# Side-chain swaps in a minibinder against GntR

A lone glutamine sits midway along a largely helical site on GntR, a transcriptional regulator from Enterobacteriaceae, presenting a polar amide among aromatic and aliphatic neighbours. This site was the target of an 86-residue minibinder. Structures and outcomes alike were computed, not measured in an assay.

Target sequence: MIAAMAAEMFSLIPSEVGDALLIRAQALAVAEDKSCELECHAMLISYVNNRYLEKVYQQFLDGYVSYVILHLKKDNQESAQLFAELADVIRQGRRDEIGQVMQRYFLSLAEIMRQHMKDWESAEA

Starting binder: SLELILQLARDLASIAAEAKHKEFAENLKSRAKKILETALEAVSDSPDEDPERKAEIKRRLDRLITGDFSPAEIEEEVDELIEMVQ

Predicted complex (target, then binder):
Amino acid sequence: MIAAMAAEMFSLIPSEVGDALLIRAQALAVAEDKSCELECHAMLISYVNNRYLEKVYQQFLDGYVSYVILHLKKDNQESAQLFAELADVIRQGRRDEIGQVMQRYFLSLAEIMRQHMKDWESAEA
Amino acid sequence: SLELILQLARDLASIAAEAKHKEFAENLKSRAKKILETALEAVSDSPDEDPERKAEIKRRLDRLITGDFSPAEIEEEVDELIEMVQ
Repeated sequence: MIAAMAAEMFSLIPSEVGDALLIRAQALAVAEDKSCELECHAMLISYVNNRYLEKVYQQFLDGYVSYVILHLKKDNQESAQLFAELADVIRQGRRDEIGQVMQRYFLSLAEIMRQHMKDWESAEA
Repeated sequence: SLELILQLARDLASIAAEAKHKEFAENLKSRAKKILETALEAVSDSPDEDPERKAEIKRRLDRLITGDFSPAEIEEEVDELIEMVQ
């Protein structure tokens, strides 16, 4: 589901956007500021080619994604690697792989959230 | 890509149904309703759809958006909507 949605969202994304995204991924890898990862998303949302999917992505970003990035303990290295991989796929015109990379990214966030909810349950027991 | 929009709303409702923290669950439920509003807009803007099916989809979406359903009830109703649009 996420892979298919991401593939449709970015079906017309220009290859040169991959160069800009790589720069942002490299910055994320060394960033102390948690907002750097949100900036990667802000760049990507500007290239969503469907106004309805753009609105859907914005809701996911404003709620769930921002919560995980800003408020949970999260290492930037895995995200930086996934955004660098996404950048490479876009640069090389391998649009059929965009969905899978984005799915791996969102699954990494889901794992962080799942562990957070598990820790919550343990603390309440 | 109405189906994809509906699937994301279903996924947020599913997470909200499992969440133990009430404020987080309510936030995700609210976000799922916002995504359903986007789905309603997409259906409304689609002039090429079957008018009777379009009207039924819009009625169900409006009920979900304005109603006081639990996250699990939202998930179930959205699953039915996904089947209608496949």

The binder's first helix laid L4, I5, L8 and L12 against a nonpolar surface that included target M5, Y52, V56 and F60, and the following loop reached target W120 and E121. Its second helix ran from target Y67, past the glutamine, Q59, to target R51 and K55. Each variant was made from, and compared with, the best design so far, called the parent.

## 1. K34I

Predicted binding after K34I was far better than that of the parent. Both side chains, on the second helix, rested against target Q59, so the contacts alone did not explain the gain. A compact, uncharged group may have suited this spot better than a flexible cation. The swap was carried forward.

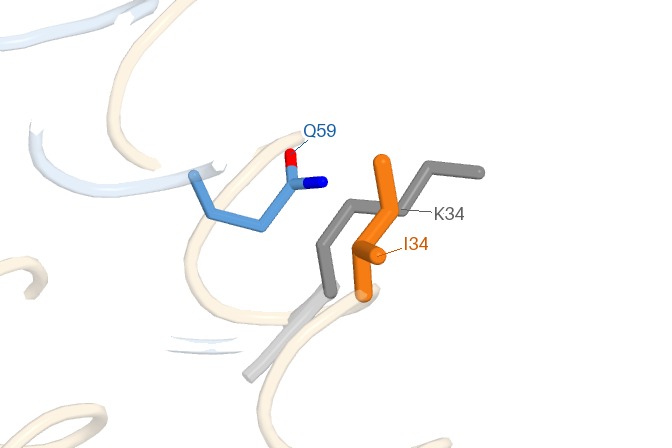
K34I beside target Q59, with the old side chain in gray, the new one in orange and the target in blue. Only one of the repeated predictions is pictured each time, with dashes for its possible hydrogen bonds; the text follows the consensus of the predictions, so the two can differ.

## 2. R31Y

The consequence of R31Y was a large drop in predicted binding. From the second helix, the arginine had hydrogen-bonded to target Q59 and formed a salt bridge with target D62. With tyrosine, the binder could not be placed reliably. A rigid, neutral ring probably could not reproduce that polar arrangement, and the parent was kept.

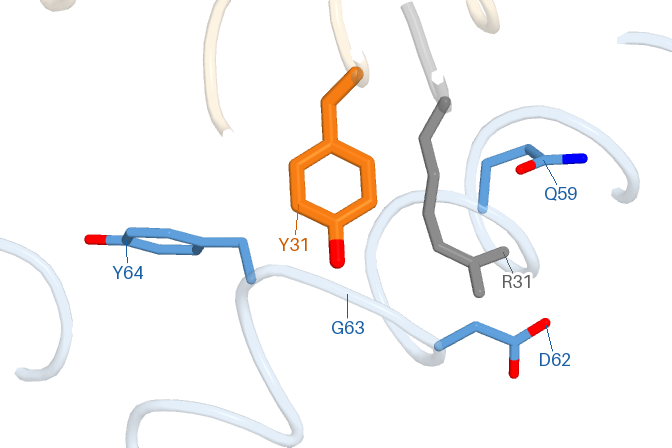
R31Y with target Q59, D62, G63 and Y64.

## 3. Q7I and L12W

The computed outcome of Q7I with L12W for engagement of the target was a large loss. On the first helix, Q7 had lain against target M1 and L12 against target F60, whereas the variant yielded no trustworthy complex. Tryptophan may have been too bulky beside the phenylalanine, although the swaps were not tested separately. Neither was retained.

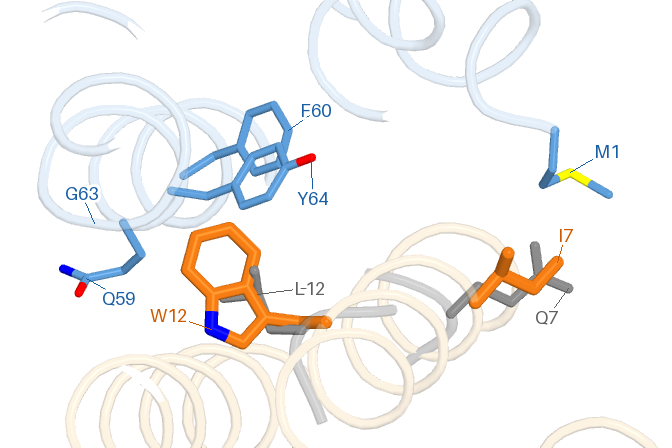
Q7I and L12W with target M1, Q59, F60, G63 and Y64.

## 4. L12Q and K20A

The binding prediction for L12Q with K20A was a loss. Glutamine at position 12 only grazed target F60 and Y64, where leucine had packed against the former. In the loop, K20 had touched target W120, while alanine met target E121. Poorer nonpolar packing was a plausible cause, apparently not offset by a new salt bridge from binder E18 to target R114. The parent stood.

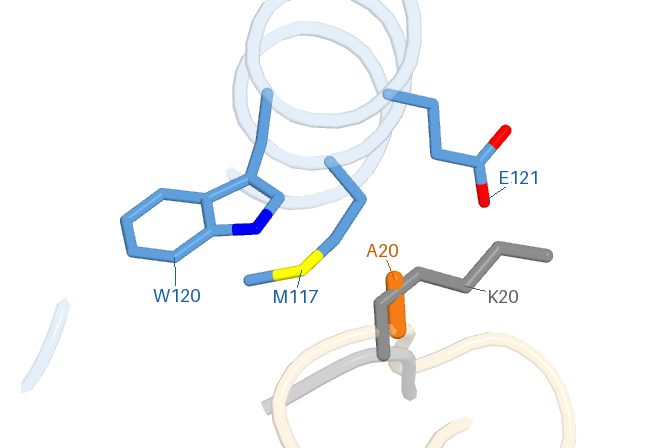
K20A with target M117, W120 and E121.

## 5. D11E and A42Y

With D11E and A42Y in place, modelled binding was stronger than for the parent. On the first helix, D11 had scarcely reached target F60, and the longer glutamate settled against it. On the second, tyrosine kept alanine's contact with target Y52 while offering a broader surface. Either swap could have improved packing on an aromatic ring, and both were carried forward.

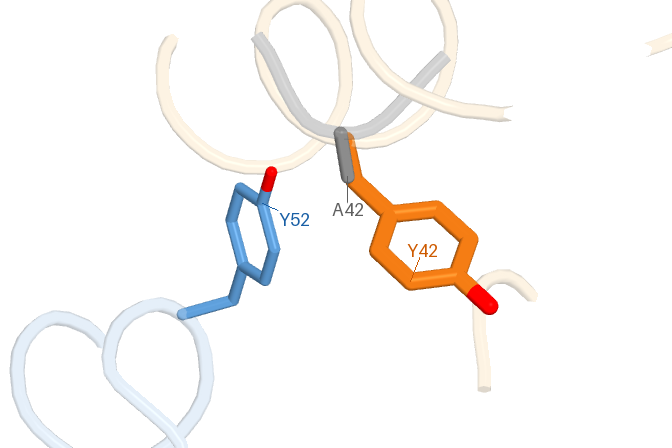
A42Y beside target Y52.

## 6. E18V

The E18V variant was expected to bind about as strongly as the parent. Glutamate and valine, late in the first helix, both lay against target M117, suggesting that this contact did not need a charge. A salt bridge appeared between binder E41 and target R51 without evident benefit. The swap was not adopted.

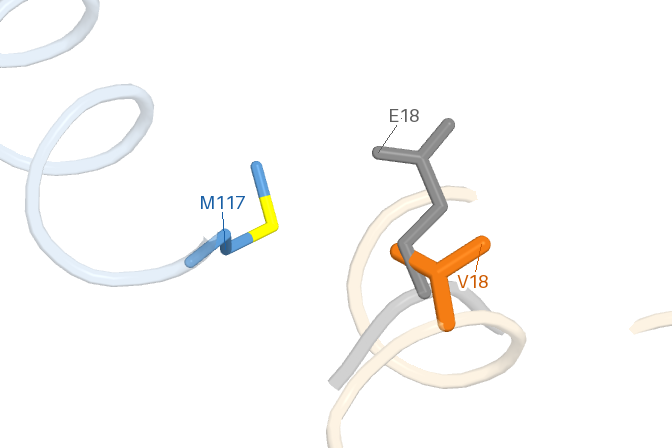
E18V beside target M117.

## 7. L28G and R31A

Predicted binding after L28G and R31A was far worse than that of the parent. Binder L28 had covered target G63 and Y64, a helical turn from the polar contacts of R31. Once both were truncated, no dependable binding geometry emerged. Lost packing, lost polar bonds and a helix loosened by glycine could all have contributed. The pair was discarded.

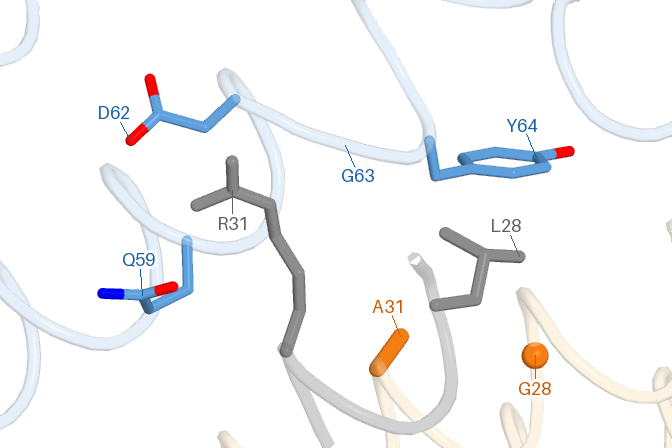
L28G and R31A with target Q59, D62, G63 and Y64.

## 8. E18H and R31A

When E18H was paired with R31A, computed binding worsened sharply. The parent had met target M117 through E18 and target Q59 and D62 through R31, but the variant's placement was uncertain. Since position 18 had tolerated valine, removal of the arginine was the likelier cause, though it was not isolated. The parent remained.

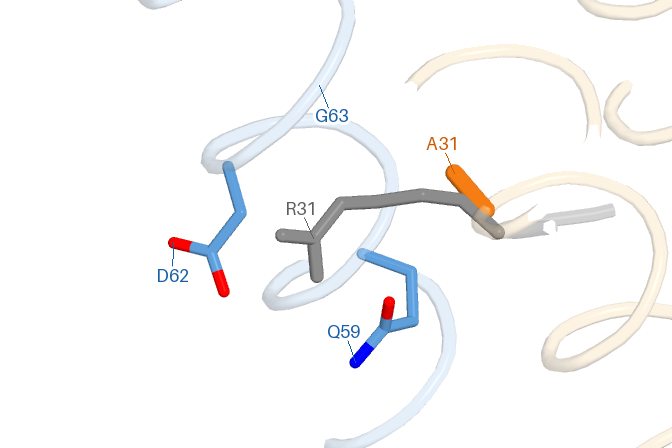
R31A with target Q59, D62 and G63.

## 9. R31L and Y42M

The predicted outcome of R31L with Y42M was a large loss of binding. Leucine at position 31 lay against target F60, giving up arginine's bonds to target Q59 and D62, while methionine stayed on target Y52. First-helix contacts also shifted, with L8 leaving target V56 and I15 leaving target Y64. Nonpolar packing seemed a poor substitute for the polar bonds, although losing the ring at position 42 may also have mattered. Neither swap was kept.

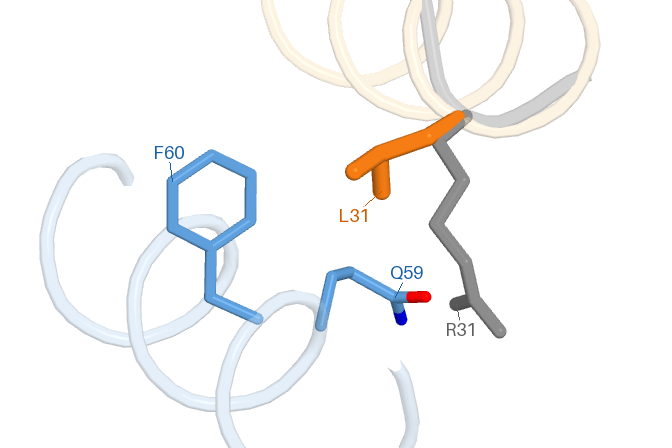
R31L with target Q59 and F60, the old binder superimposed on the new pose.

## 10. H21D

The computed binding call for H21D was a gain. Histidine in the loop had leaned on target W120. Aspartate preserved that contact and added a hydrogen bond to target Y67, while binder F24 gained contact with target Y64. A carboxylate is a good acceptor for a tyrosine hydroxyl, and this bond probably helped seat the loop. The variant became the parent.

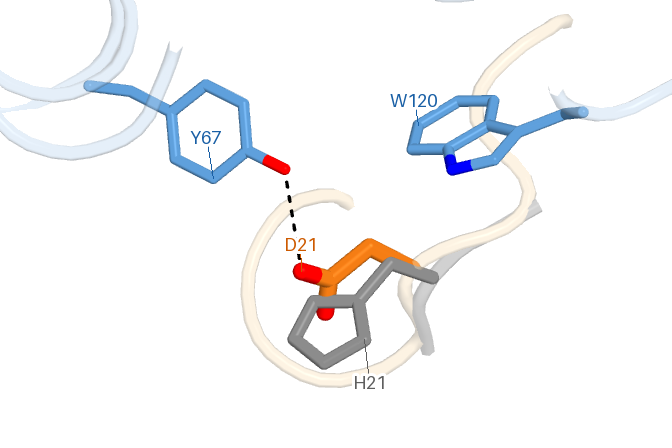
H21D with target Y67 and W120.

## 11. E18Q

With E18Q in place, predicted binding was about the same as for the parent. The amide met target M117 as the acid had. Together with the valine result, this suggested that charge mattered little at position 18. Glutamate was retained.

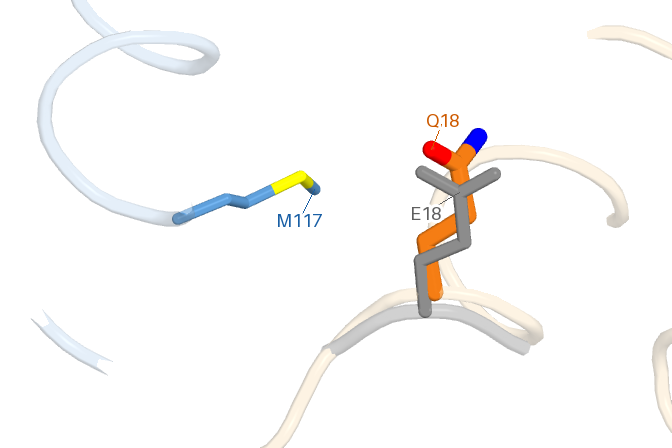
E18Q beside target M117.

## 12. A19V

The A19V variant was predicted to bind roughly as well as the parent. Alanine in the loop had only brushed target M117 and W120, and valine merely skimmed the methionine. The added bulk apparently found little to pack against, and the swap was not taken up.

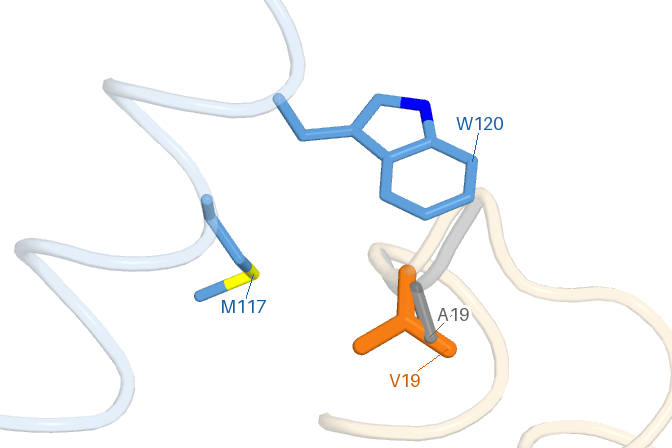
A19V with target M117 and W120.

## 13. D21H and I34K

Modelled binding after D21H and I34K was worse than that of the parent. Both swaps restored starting residues. Histidine still touched target W120 but lacked the hydrogen bond to target Y67, and binder F24 parted from target Y64. Lysine remained against target Q59. The loss agreed with the earlier individual gains, so binder D21 and I34 stayed.

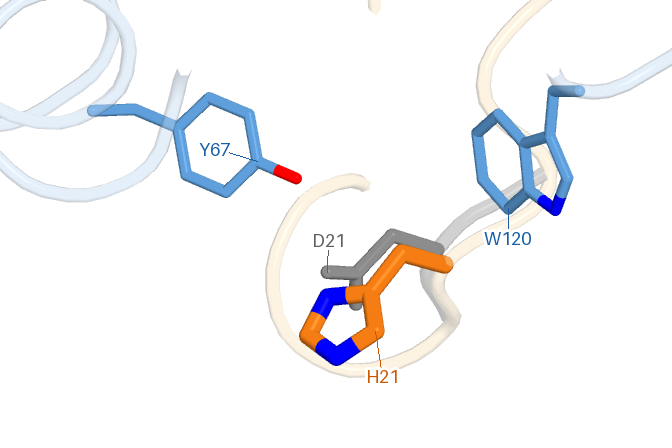
D21H with target Y67 and W120.

## 14. R31H

For R31H, the prediction was that binding held. Histidine kept the hydrogen bond to target Q59 and lay against target D62 and G63, without the salt bridge. This suggested that the hydrogen bond mattered more than the charge pair, since none of the earlier replacements at position 31 had been seen to preserve it. With no gain, the parent kept its arginine.

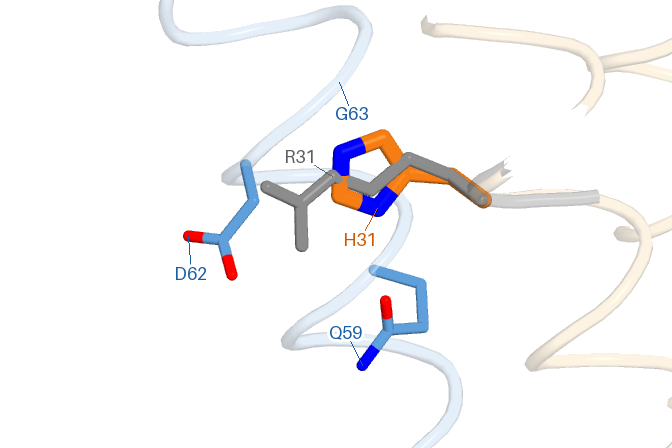
R31H with target Q59, D62 and G63.

## 15. I15W and D45M

The computed outcome of I15W with D45M for target engagement was essentially no change. On the first helix, I15 had touched target Y64, and tryptophan extended this to target A110, M113, R114 and M117. On the second, methionine surrendered aspartate's salt bridge to target R51 and hydrogen bond to target Y52, hardly reaching the latter. A gain and a loss may have cancelled, or neither mattered much. Both swaps were set aside.

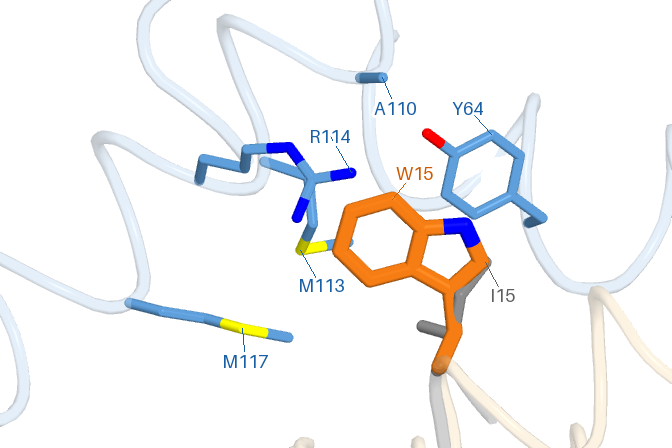
I15W with target Y64, A110, M113, R114 and M117.

## 16. L8G and A25S

The binding prediction for L8G with A25S was a large gain. Binder L8 had contacted target M1, M5 and V56, whereas glycine made only glancing contact with target M5, V56 and F60. Position 25, on the second helix, had no consistent target contact before or after.

Elsewhere, binder L4 gained target E8 and L53, and binder I5 moved from target V56 to Y52, while binder Q7 and T38 lost target M1 and V56, respectively. Removing the leucine may have let the first helix settle differently, but an indirect effect of the serine could not be excluded. Both swaps were carried forward.

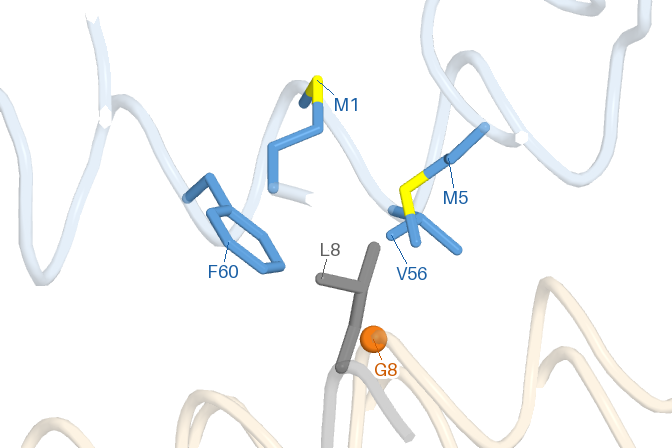
L8G with target M1, M5, V56 and F60.

## 17. L28I

With L28I in place, expected binding was on a par with the parent's. Both isomers covered target G63 and Y64, suggesting that this patch accepted an aliphatic side chain of that size regardless of branching. Leucine was kept.

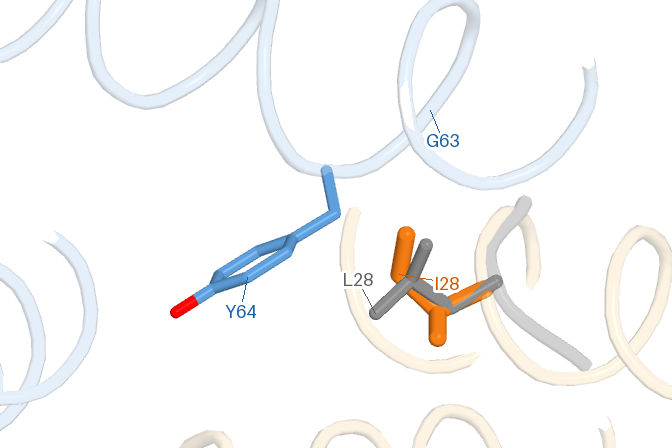
L28I with target G63 and Y64.

## 18. R31K and I35W

The variant carrying R31K and I35W was predicted to bind far less strongly. In the parent, R31 had bonded to target Q59 and D62, and I35, a turn further on, had nestled against target V56, Q59 and F60. No credible arrangement was found for the variant. Lysine retains the charge but not the hydrogen-bonding geometry of arginine, and tryptophan may have crowded the interface, so either could have been responsible. Both were rejected.

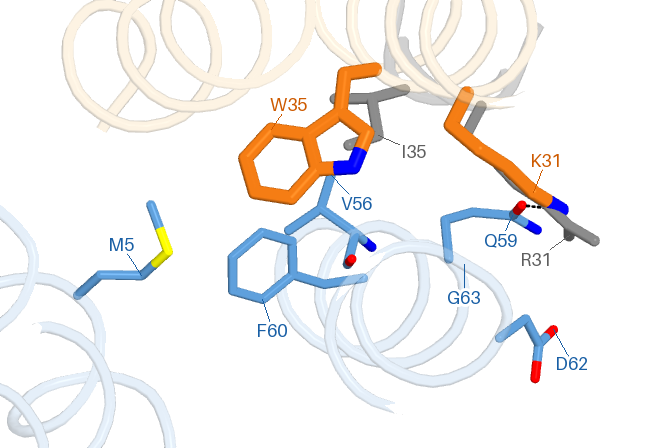
R31K and I35W with target M5, V56, Q59, F60, D62 and G63.

## The resulting design and the preferences of the site

The best design overall was variant 16, which carried L8G, D11E, H21D, A25S, K34I and A42Y. Its predicted binding was far better than that of the starting binder, and its interface was modelled with confidence.

Final binder: SLELILQGARELASIAAEAKDKEFSENLKSRAKIILETALEYVSDSPDEDPERKAEIKRRLDRLITGDFSPAEIEEEVDELIEMVQ

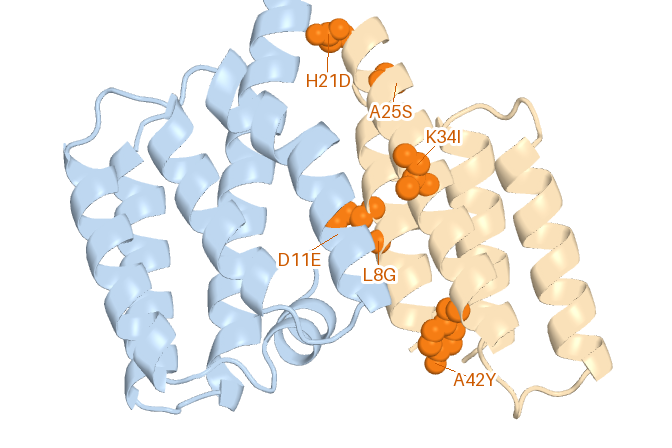
The final complex, with the target in pale blue, the binder in pale orange and the side chains that differ from the start as orange spheres.

At the centre of the site, the predictions favoured a hydrogen bond from binder position 31 to target Q59, supplied by arginine or histidine. Around it they favoured medium-sized aliphatic side chains: leucine or isoleucine at 28, and isoleucine at 34 and 35. At one end, aspartate at 21 was preferred for reaching target Y67, with binder F24 packed alongside. At the other, the best model placed binder Y42 on target Y52 and the acids E41 and D45 against target R51, although the need for D45 was not established. On the first helix, the favoured combination had leucines at 4 and 12, glutamate at 11 against target F60, and glycine at 8, which was tested only together with serine at 25.

The predictions argued against tyrosine at binder position 31 and lysine at 34. With less certainty, because the swaps came in pairs, they also disfavoured alanine, leucine or lysine at 31, glycine at 28, glutamine at 12, and tryptophan at 12 or 35. The swaps tried alone at 18 and 19 made little difference. Overall, the modelled site favoured well-placed hydrogen bonds to target Q59 and Y67, surrounded by nonpolar side chains that fitted without crowding.